User: My target is a bacterial RelE/ParE family toxin from a type II toxin-antitoxin system.

Its sequence: MKTSYKIIYKNEAKKFLKINKIYGLKFLIVFEEISKDYSTVRNYDIKKVNKDKYIKNDYTYRLRIGGYRAIFELQDEIKIIAVIKIGTRGDIYNE

My starting antibody Fv: VH: QVQLVQSGAEVKKPGASVKVSCKAFGYRFLGYLIHWVRQAPGQGLEWVGWIYSSSGRTNYAQKFQGRVTMTRDTSISTAYMELSRLRSDDTAVYYCARSHFTSDYIDIWGQGTMVTVSS VL: DIQMTQSPSSVSASVGDRVTIACRASESVDNFLNWYQQRPGKAPQLLIYAVSNLHSGVPSRFSGSGSGTDFTLTINSLQPEDFATYYCQQLNLSSGTFGGGTKLEIK

Here is the predicted structure of the unmutated complex.
Amino acid sequence: MKTSYKIIYKNEAKKFLKINKIYGLKFLIVFEEISKDYSTVRNYDIKKVNKDKYIKNDYTYRLRIGGYRAIFELQDEIKIIAVIKIGTRGDIYNE
Amino acid sequence: QVQLVQSGAEVKKPGASVKVSCKAFGYRFLGYLIHWVRQAPGQGLEWVGWIYSSSGRTNYAQKFQGRVTMTRDTSISTAYMELSRLRSDDTAVYYCARSHFTSDYIDIWGQGTMVTVSS
Amino acid sequence: DIQMTQSPSSVSASVGDRVTIACRASESVDNFLNWYQQRPGKAPQLLIYAVSNLHSGVPSRFSGSGSGTDFTLTINSLQPEDFATYYCQQLNLSSGTFGGGTKLEIK
Repeated sequence: MKTSYKIIYKNEAKKFLKINKIYGLKFLIVFEEISKDYSTVRNYDIKKVNKDKYIKNDYTYRLRIGGYRAIFELQDEIKIIAVIKIGTRGDIYNE
Repeated sequence: QVQLVQSGAEVKKPGASVKVSCKAFGYRFLGYLIHWVRQAPGQGLEWVGWIYSSSGRTNYAQKFQGRVTMTRDTSISTAYMELSRLRSDDTAVYYCARSHFTSDYIDIWGQGTMVTVSS
Repeated sequence: DIQMTQSPSSVSASVGDRVTIACRASESVDNFLNWYQQRPGKAPQLLIYAVSNLHSGVPSRFSGSGSGTDFTLTINSLQPEDFATYYCQQLNLSSGTFGGGTKLEIK
């Protein structure tokens, strides 16, 4: 069976999705696809984010679409993908 | 090699429908939009719409809304465009072309399919 | 709907010349602006994406610039193979409008 997840969007990600309708729709569609069949991640530019000052775990990833990135956590044990925030590189690290 | 191969030329009467196919080779068909773009003889390029290979979601230019239907069959990596209620001004070369879902440019075009609508 | 206007509609030039083609959008298209080259009887080919990025294999004599609503394709030192028709295109998930094209002919 395909591995599936529940998607949660945190407040900063929700803000982006409301403001940027064009790229917001791209992110929504990709995360919906991944949530239904995780193997589809191979179609997208997703990389593990190394720990830094603001990321304190080993299950954080970044999805890049154009000049925007979504930071998300893959909580595999409870089958949740939590989308933390979406923005440009500057927006993500300046917030 | 990456390519899109389209079905052959069609001659149709006004009022008929035409369905053009576009088969993908040499890349993973999923994760891409397939655009359809037409060009009337001696004229410029006109975007018809896209279909997303992974989901079958579509978006059509307003001009074609209600007359165009785009579909795909992922098992054979093929996209289709059907245009109904044909008129003589639908005579054109119809191209399929791809863009990755996360990008905003077309990088590979099919060879084109001539559709001629005449009485 | 976004309208894309190209000018001029045609231009005559000689090998070695510098040619500039303009593209104007009816509203801001951000950086969603591409350029394509089409030789007679052939499918279009991507030249430039996101305003100024050369597609793989495109010679450095091609360049793109602009922002918002006003964009330019420049060809420095025209070569015989550059005589073709050029199209700008605004492309995002909502629409993919092409400009009317600019035919570049040998003088």

What is the site like?

Reply: It combines a helical stretch of the target, from Ile22 to Glu33, with Arg42 to Tyr44 and Arg64 to Gly66, mixing hydrophobic and charged side chains. Every structure and binding outcome here comes from computation, not experiment. HC and LC mark the antibody's heavy and light chains, each numbered sequentially.

User: Is HC p.Asp104Ile with LC p.Phe32Trp worth synthesizing for tighter binding?

Reply: No, it is predicted to bind worse than the start. CDR-H3 loses a negative charge and CDR-L1 gains a larger ring, but neither design has a reliable pose to explain the drop.

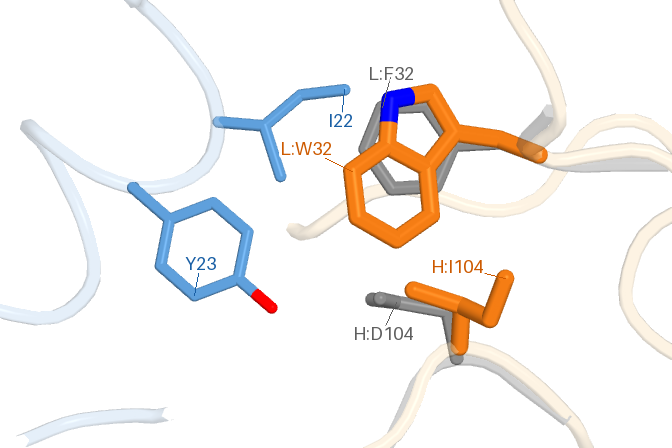
LC p.Phe32Trp and HC p.Asp104Ile near target Ile22 and Tyr23, with the old binder laid onto the new pose (old side chains gray, new orange, target blue). Each close-up shows one of several predicted models, with close polar atoms joined by dashes; the description keeps to bonds found in a majority of the models.

User: Would HC p.Arg28Phe outcompete the running best?

Reply: No, it is expected to lose. An aromatic ring replaces a charged hydrogen-bond donor in CDR-H1, and the contacts remain uncertain.

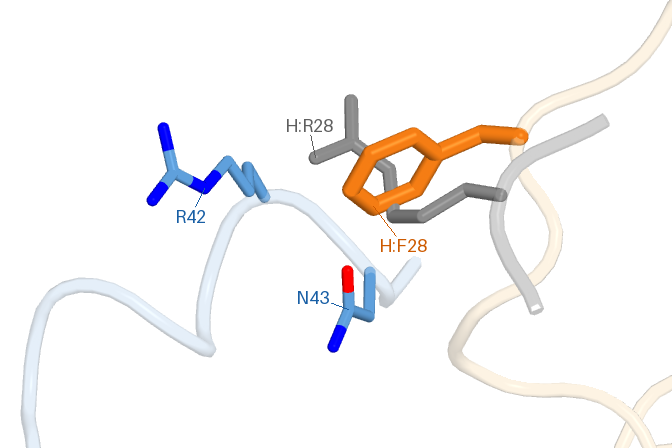
HC p.Arg28Phe with target Arg42 and Asn43.

User: Does HC p.Arg57Tyr tighten or loosen binding?

Reply: It loosens it, by the prediction. CDR-H2 trades a flexible cation for a stiffer, neutral side chain, again without a trustworthy pose.

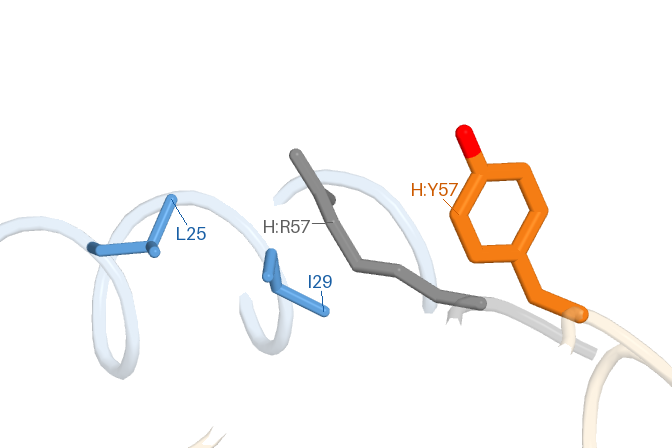
HC p.Arg57Tyr with target Leu25 and Ile29.

User: Is HC p.His100Ile with LC p.Leu93Tyr worth making?

Reply: No, predicted binding is weaker, so the start remains the running best. CDR-H3 becomes more hydrophobic and CDR-L3 bulkier, and neither change can be blamed alone.

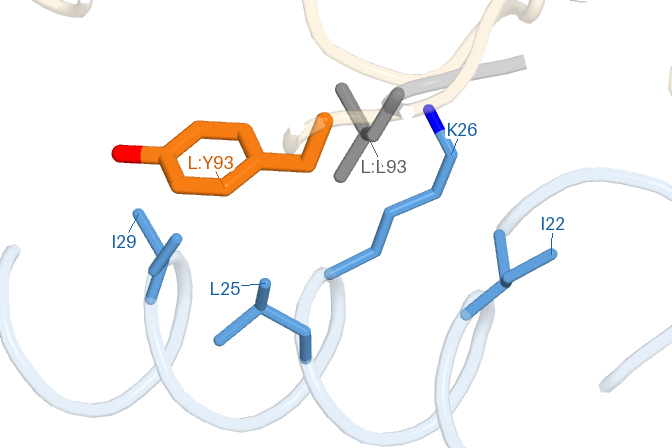
LC p.Leu93Tyr with target Ile22, Leu25, Lys26 and Ile29.

User: Would HC p.Ser103Tyr beat the running best?

Reply: Yes, it is predicted to, and it carries forward. The antibody now has a credible pose, yet the new CDR-H3 tyrosine only grazes target Lys26. That hardly explains the gain; perhaps the ring steadies the loop.

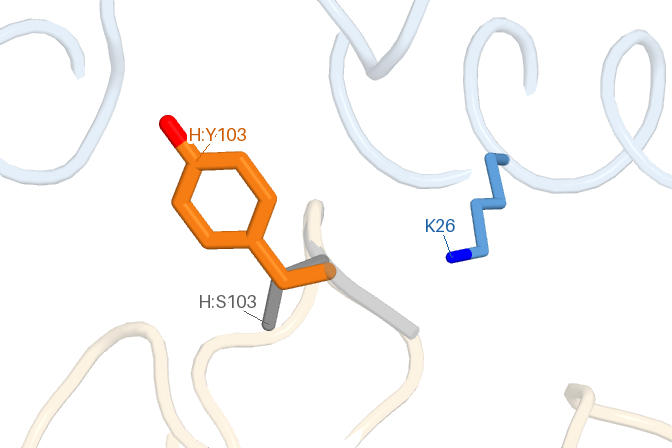
HC p.Ser103Tyr with target Lys26.

User: With HC p.Arg28Lys and HC p.Arg57Glu, is binding tightened or loosened?

Reply: Loosened, in the model. In the running best, HC Arg28 hydrogen-bonds to target Asn43 and lies against target Arg42 despite their like charges, while HC Arg57 rests on target Ile29. With one shortened and the other reversed in charge, the pose becomes uncertain.

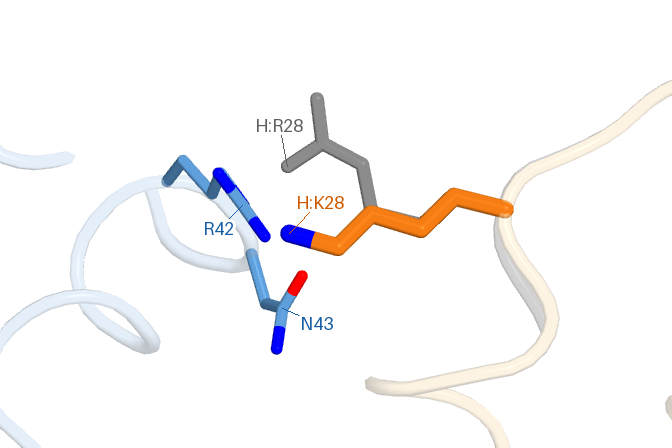
HC p.Arg28Lys near target Arg42 and Asn43, with the variant laid onto the earlier pose.

User: Is HC p.Arg28Tyr with HC p.Arg57Ala worth synthesizing?

Reply: No, it is expected to bind worse, and no dependable pose emerges. Tyrosine removes the like charge beside target Arg42, but alanine has little reach toward target Ile29. Losing the arginines' contacts may outweigh any relief.

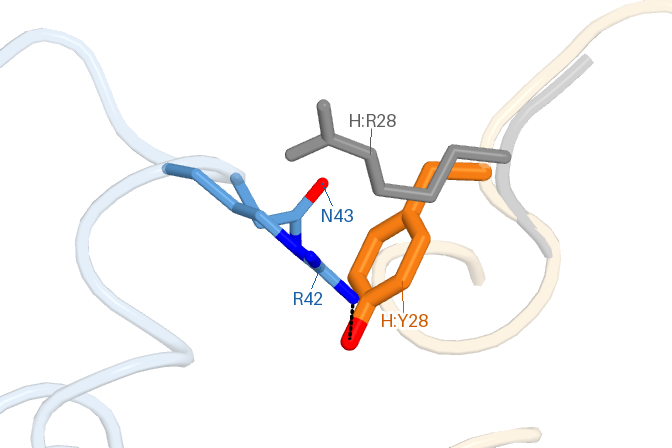
HC p.Arg28Tyr with target Arg42 and Asn43.

User: Would HC p.Arg57Phe alone outcompete the running best?

Reply: No, it is predicted to lose badly, with no settled pose. Phenylalanine could in principle cover target Ile29, so the arginine probably offers more than hydrophobic contact.

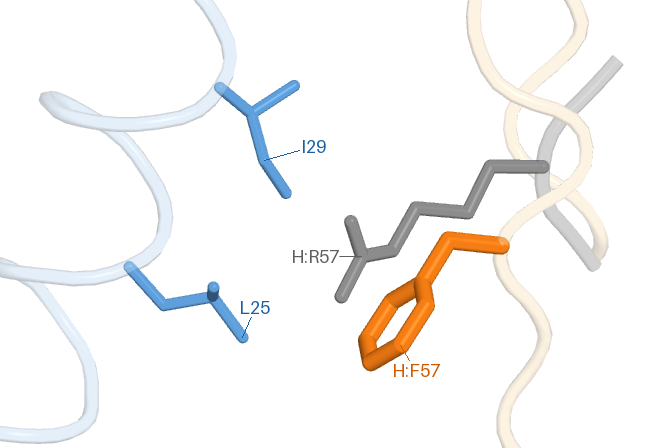
HC p.Arg57Phe with target Leu25 and Ile29.

User: Do HC p.Tyr52Phe and HC p.Ser54Tyr together tighten or loosen binding?

Reply: They loosen modelled binding greatly and leave the pose unresolved. In CDR-H2 of the running best, HC Tyr52 sits on target Ile29 and hydrogen-bonds to target Glu33 and Tyr44, while HC Ser54 also bonds to that glutamate. Deleting one hydroxyl and displacing the other plausibly breaks this network.

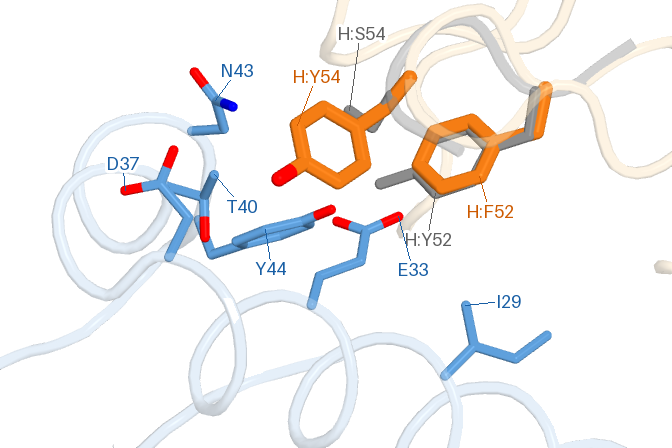
HC p.Tyr52Phe and HC p.Ser54Tyr with target Ile29, Glu33, Asn43 and Tyr44.

User: Is HC p.Thr102Asp worth making?

Reply: Yes, predicted binding is far stronger, and this becomes the running best. The CDR-H3 threonine lies against target Tyr44 and Ile65. Aspartate sits against target Ile65 and Gly66, hydrogen-bonds to the Gly66 backbone, and uses its own backbone to bond with target Tyr23 and Lys26. These bonds likely anchor the loop.

Elsewhere, HC Arg28 leaves target Arg42 and bonds to the target Asn43 backbone. HC Tyr52 gives up its bond to target Glu33 and settles against target Tyr44, while HC Ser55 meets target Glu33.

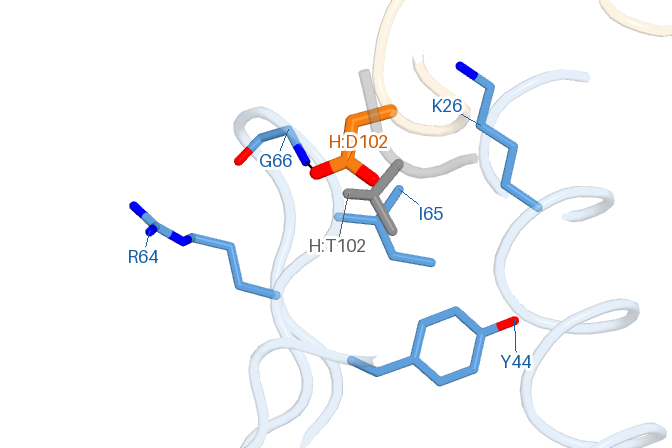
HC p.Thr102Asp with target Lys26, Tyr44, Ile65 and Gly66.

User: Would HC p.Asp102Thr with HC p.Asp104Glu outcompete that design?

Reply: No, it is computed to fall far behind. Glutamate keeps the salt bridge that HC Asp104 makes with target Lys26, but threonine loses the bonds to target Tyr23 and Gly66. The bonds from HC Arg28 to the target Asn43 backbone and from HC Ser54 to target Glu33 also go. The previous round implicates threonine, though glutamate may contribute.

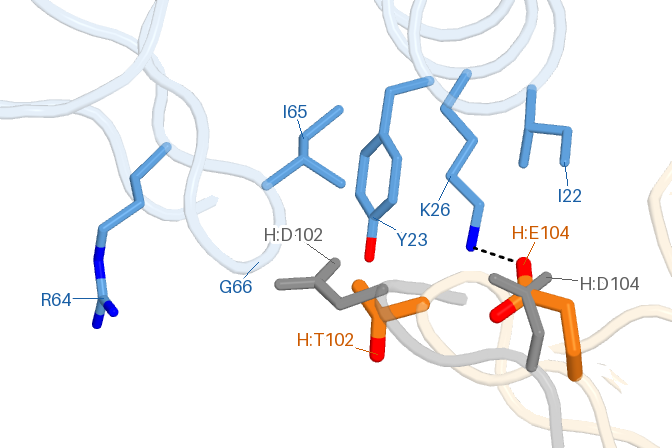
HC p.Asp102Thr and HC p.Asp104Glu with target Tyr23, Lys26, Ile65 and Gly66.

User: With HC p.Gly31Arg and LC p.Leu93Ile, is binding tighter or looser?

Reply: Tighter, by the prediction, and both changes join the running best. In CDR-H1, glycine makes no lasting contact, whereas arginine bonds to the target Asn43 backbone and lies along target Tyr44. In CDR-L3, isoleucine keeps leucine's contacts with target Leu25 and Lys26 and adds Ile22 and Ile29. This round alone cannot divide the credit.

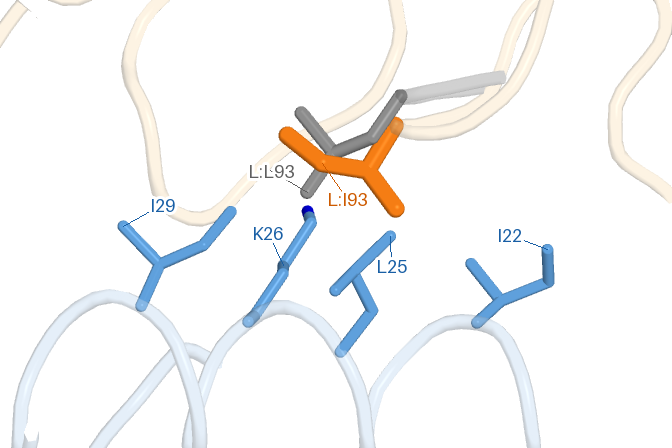
LC p.Leu93Ile with target Ile22, Leu25, Lys26 and Ile29.

User: Is HC p.Ser54Gly worth synthesizing?

Reply: Probably not; predicted binding is about the same, so serine stays. Its hydrogen bond to target Glu33 disappears, as does the contact of LC Ile93 with target Ile29, suggesting that neither is essential.

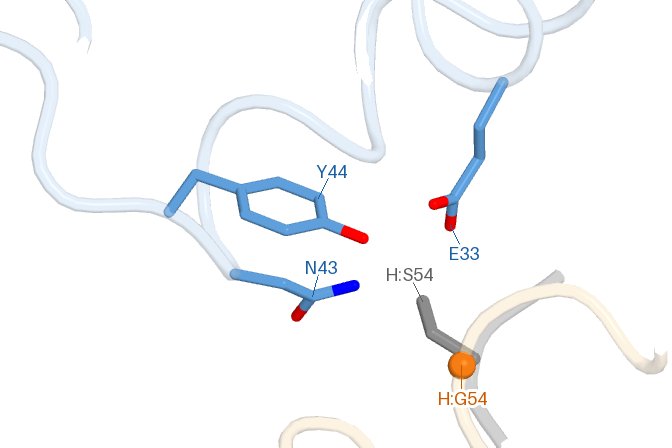
HC p.Ser54Gly with target Glu33, Asn43 and Tyr44.

User: Would LC p.Ile93Trp beat the running best?

Reply: No, it is expected to lose. Tryptophan still touches target Leu25, Lys26 and Ile29 but misses Ile22, and HC Ser55 comes away from target Glu33. The large ring may fit poorly against the helix.

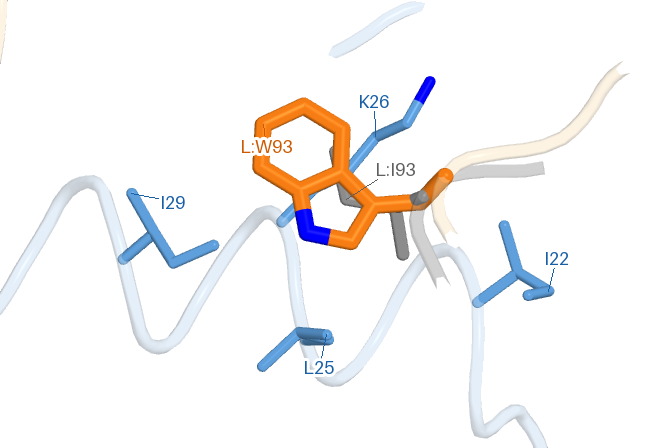
LC p.Ile93Trp with target Ile22, Leu25, Lys26 and Ile29.

User: Does HC p.Trp50Val tighten or loosen binding?

Reply: It loosens it sharply, in the model. This CDR-H2 tryptophan only brushes target Ile29, and valine makes no consistent contact. However, HC Tyr52 loses both its bond and its packing with target Tyr44, and LC Ile93 loses target Ile22, while HC Leu30 gains a contact with target Asn43. The tryptophan probably props up its neighbours.

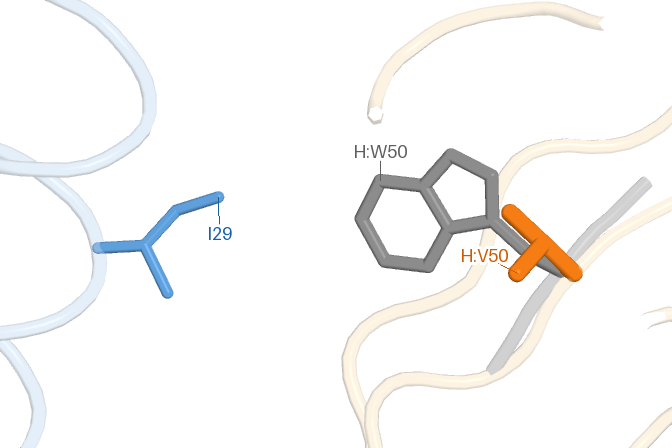
HC p.Trp50Val with target Ile29.

User: Is going back with LC p.Ile93Leu worthwhile?

Reply: Probably not; computed binding looks unchanged, so isoleucine stays. Leucine keeps target Leu25 and Lys26 and gives up Ile22 and Ile29 at no clear cost. That points to HC Arg31 as the main source of the earlier paired gain.

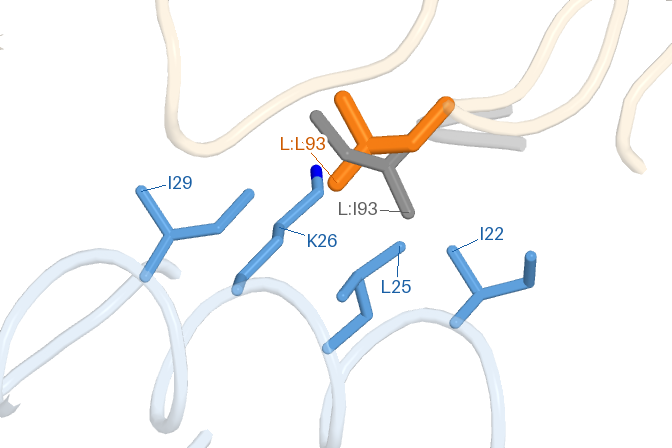
LC p.Ile93Leu with target Ile22, Leu25, Lys26 and Ile29.

User: Would HC p.Ser55Ala outcompete the running best?

Reply: Plausibly not; they are predicted to be evenly matched, and serine stays. Either small CDR-H2 residue rests against target Glu33, so the hydroxyl seems dispensable.

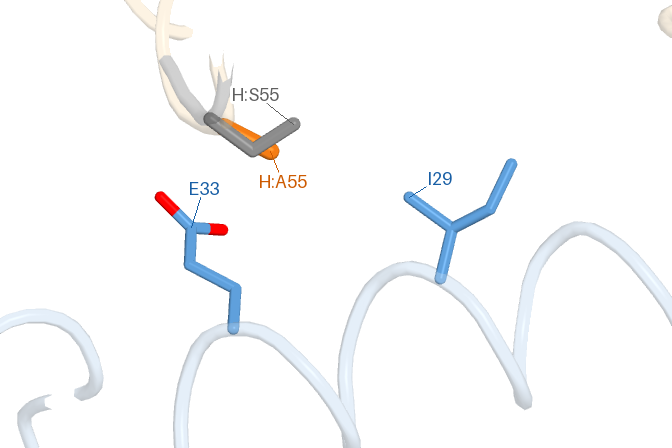
HC p.Ser55Ala with target Ile29 and Glu33.

User: Which design is best overall?

Reply: The one carrying HC p.Gly31Arg, HC p.Thr102Asp, HC p.Ser103Tyr and LC p.Leu93Ile. It has a confidently modelled interface and is predicted to bind far better than the start.

Its sequence: VH: QVQLVQSGAEVKKPGASVKVSCKAFGYRFLRYLIHWVRQAPGQGLEWVGWIYSSSGRTNYAQKFQGRVTMTRDTSISTAYMELSRLRSDDTAVYYCARSHFDYDYIDIWGQGTMVTVSS VL: DIQMTQSPSSVSASVGDRVTIACRASESVDNFLNWYQQRPGKAPQLLIYAVSNLHSGVPSRFSGSGSGTDFTLTINSLQPEDFATYYCQQLNISSGTFGGGTKLEIK

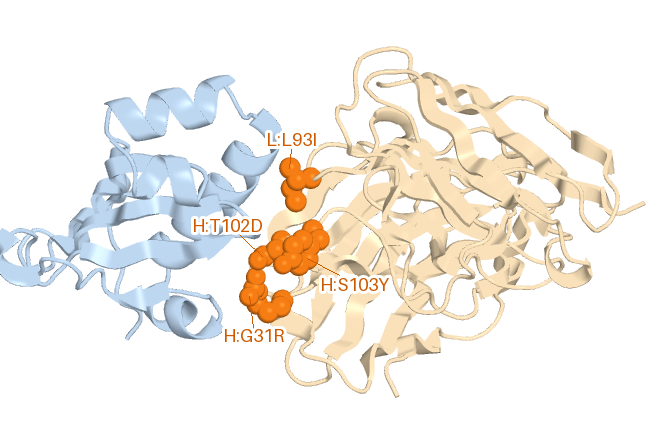
The final complex, with the target pale blue, the binder pale orange and side chains that differ from the start as orange spheres.

User: What does this target want from a binder?

Reply: The predictions favor a CDR-H3 built around target Lys26. HC Asp102 links the helix to target Gly66 through hydrogen bonds, HC Asp104 supplies a salt bridge to the lysine, and HC Phe101, never varied, covers target Lys26, Ile29, Val30 and Ile65. The aromatics HC Tyr103 and HC Trp50 are favored despite little direct contact, possibly as structural support.

Around that core, they favor arginines: HC Arg28 and HC Arg31 bond to the target Asn43 backbone, while HC Arg57 rests on target Ile29 and pairs with target Glu32. HC Tyr52 offers a ring and a hydroxyl to target Tyr44. Small residues suffice at HC 54 and 55, and either isoleucine or leucine suits LC 93, with LC Phe32 and LC Asn92 covering target Ile22.

The predictions disfavor aromatics at HC 28 and 57, tryptophan at LC 93, threonine at HC 102, shrinking HC Trp50 to valine, and combining phenylalanine at HC 52 with tyrosine at HC 54.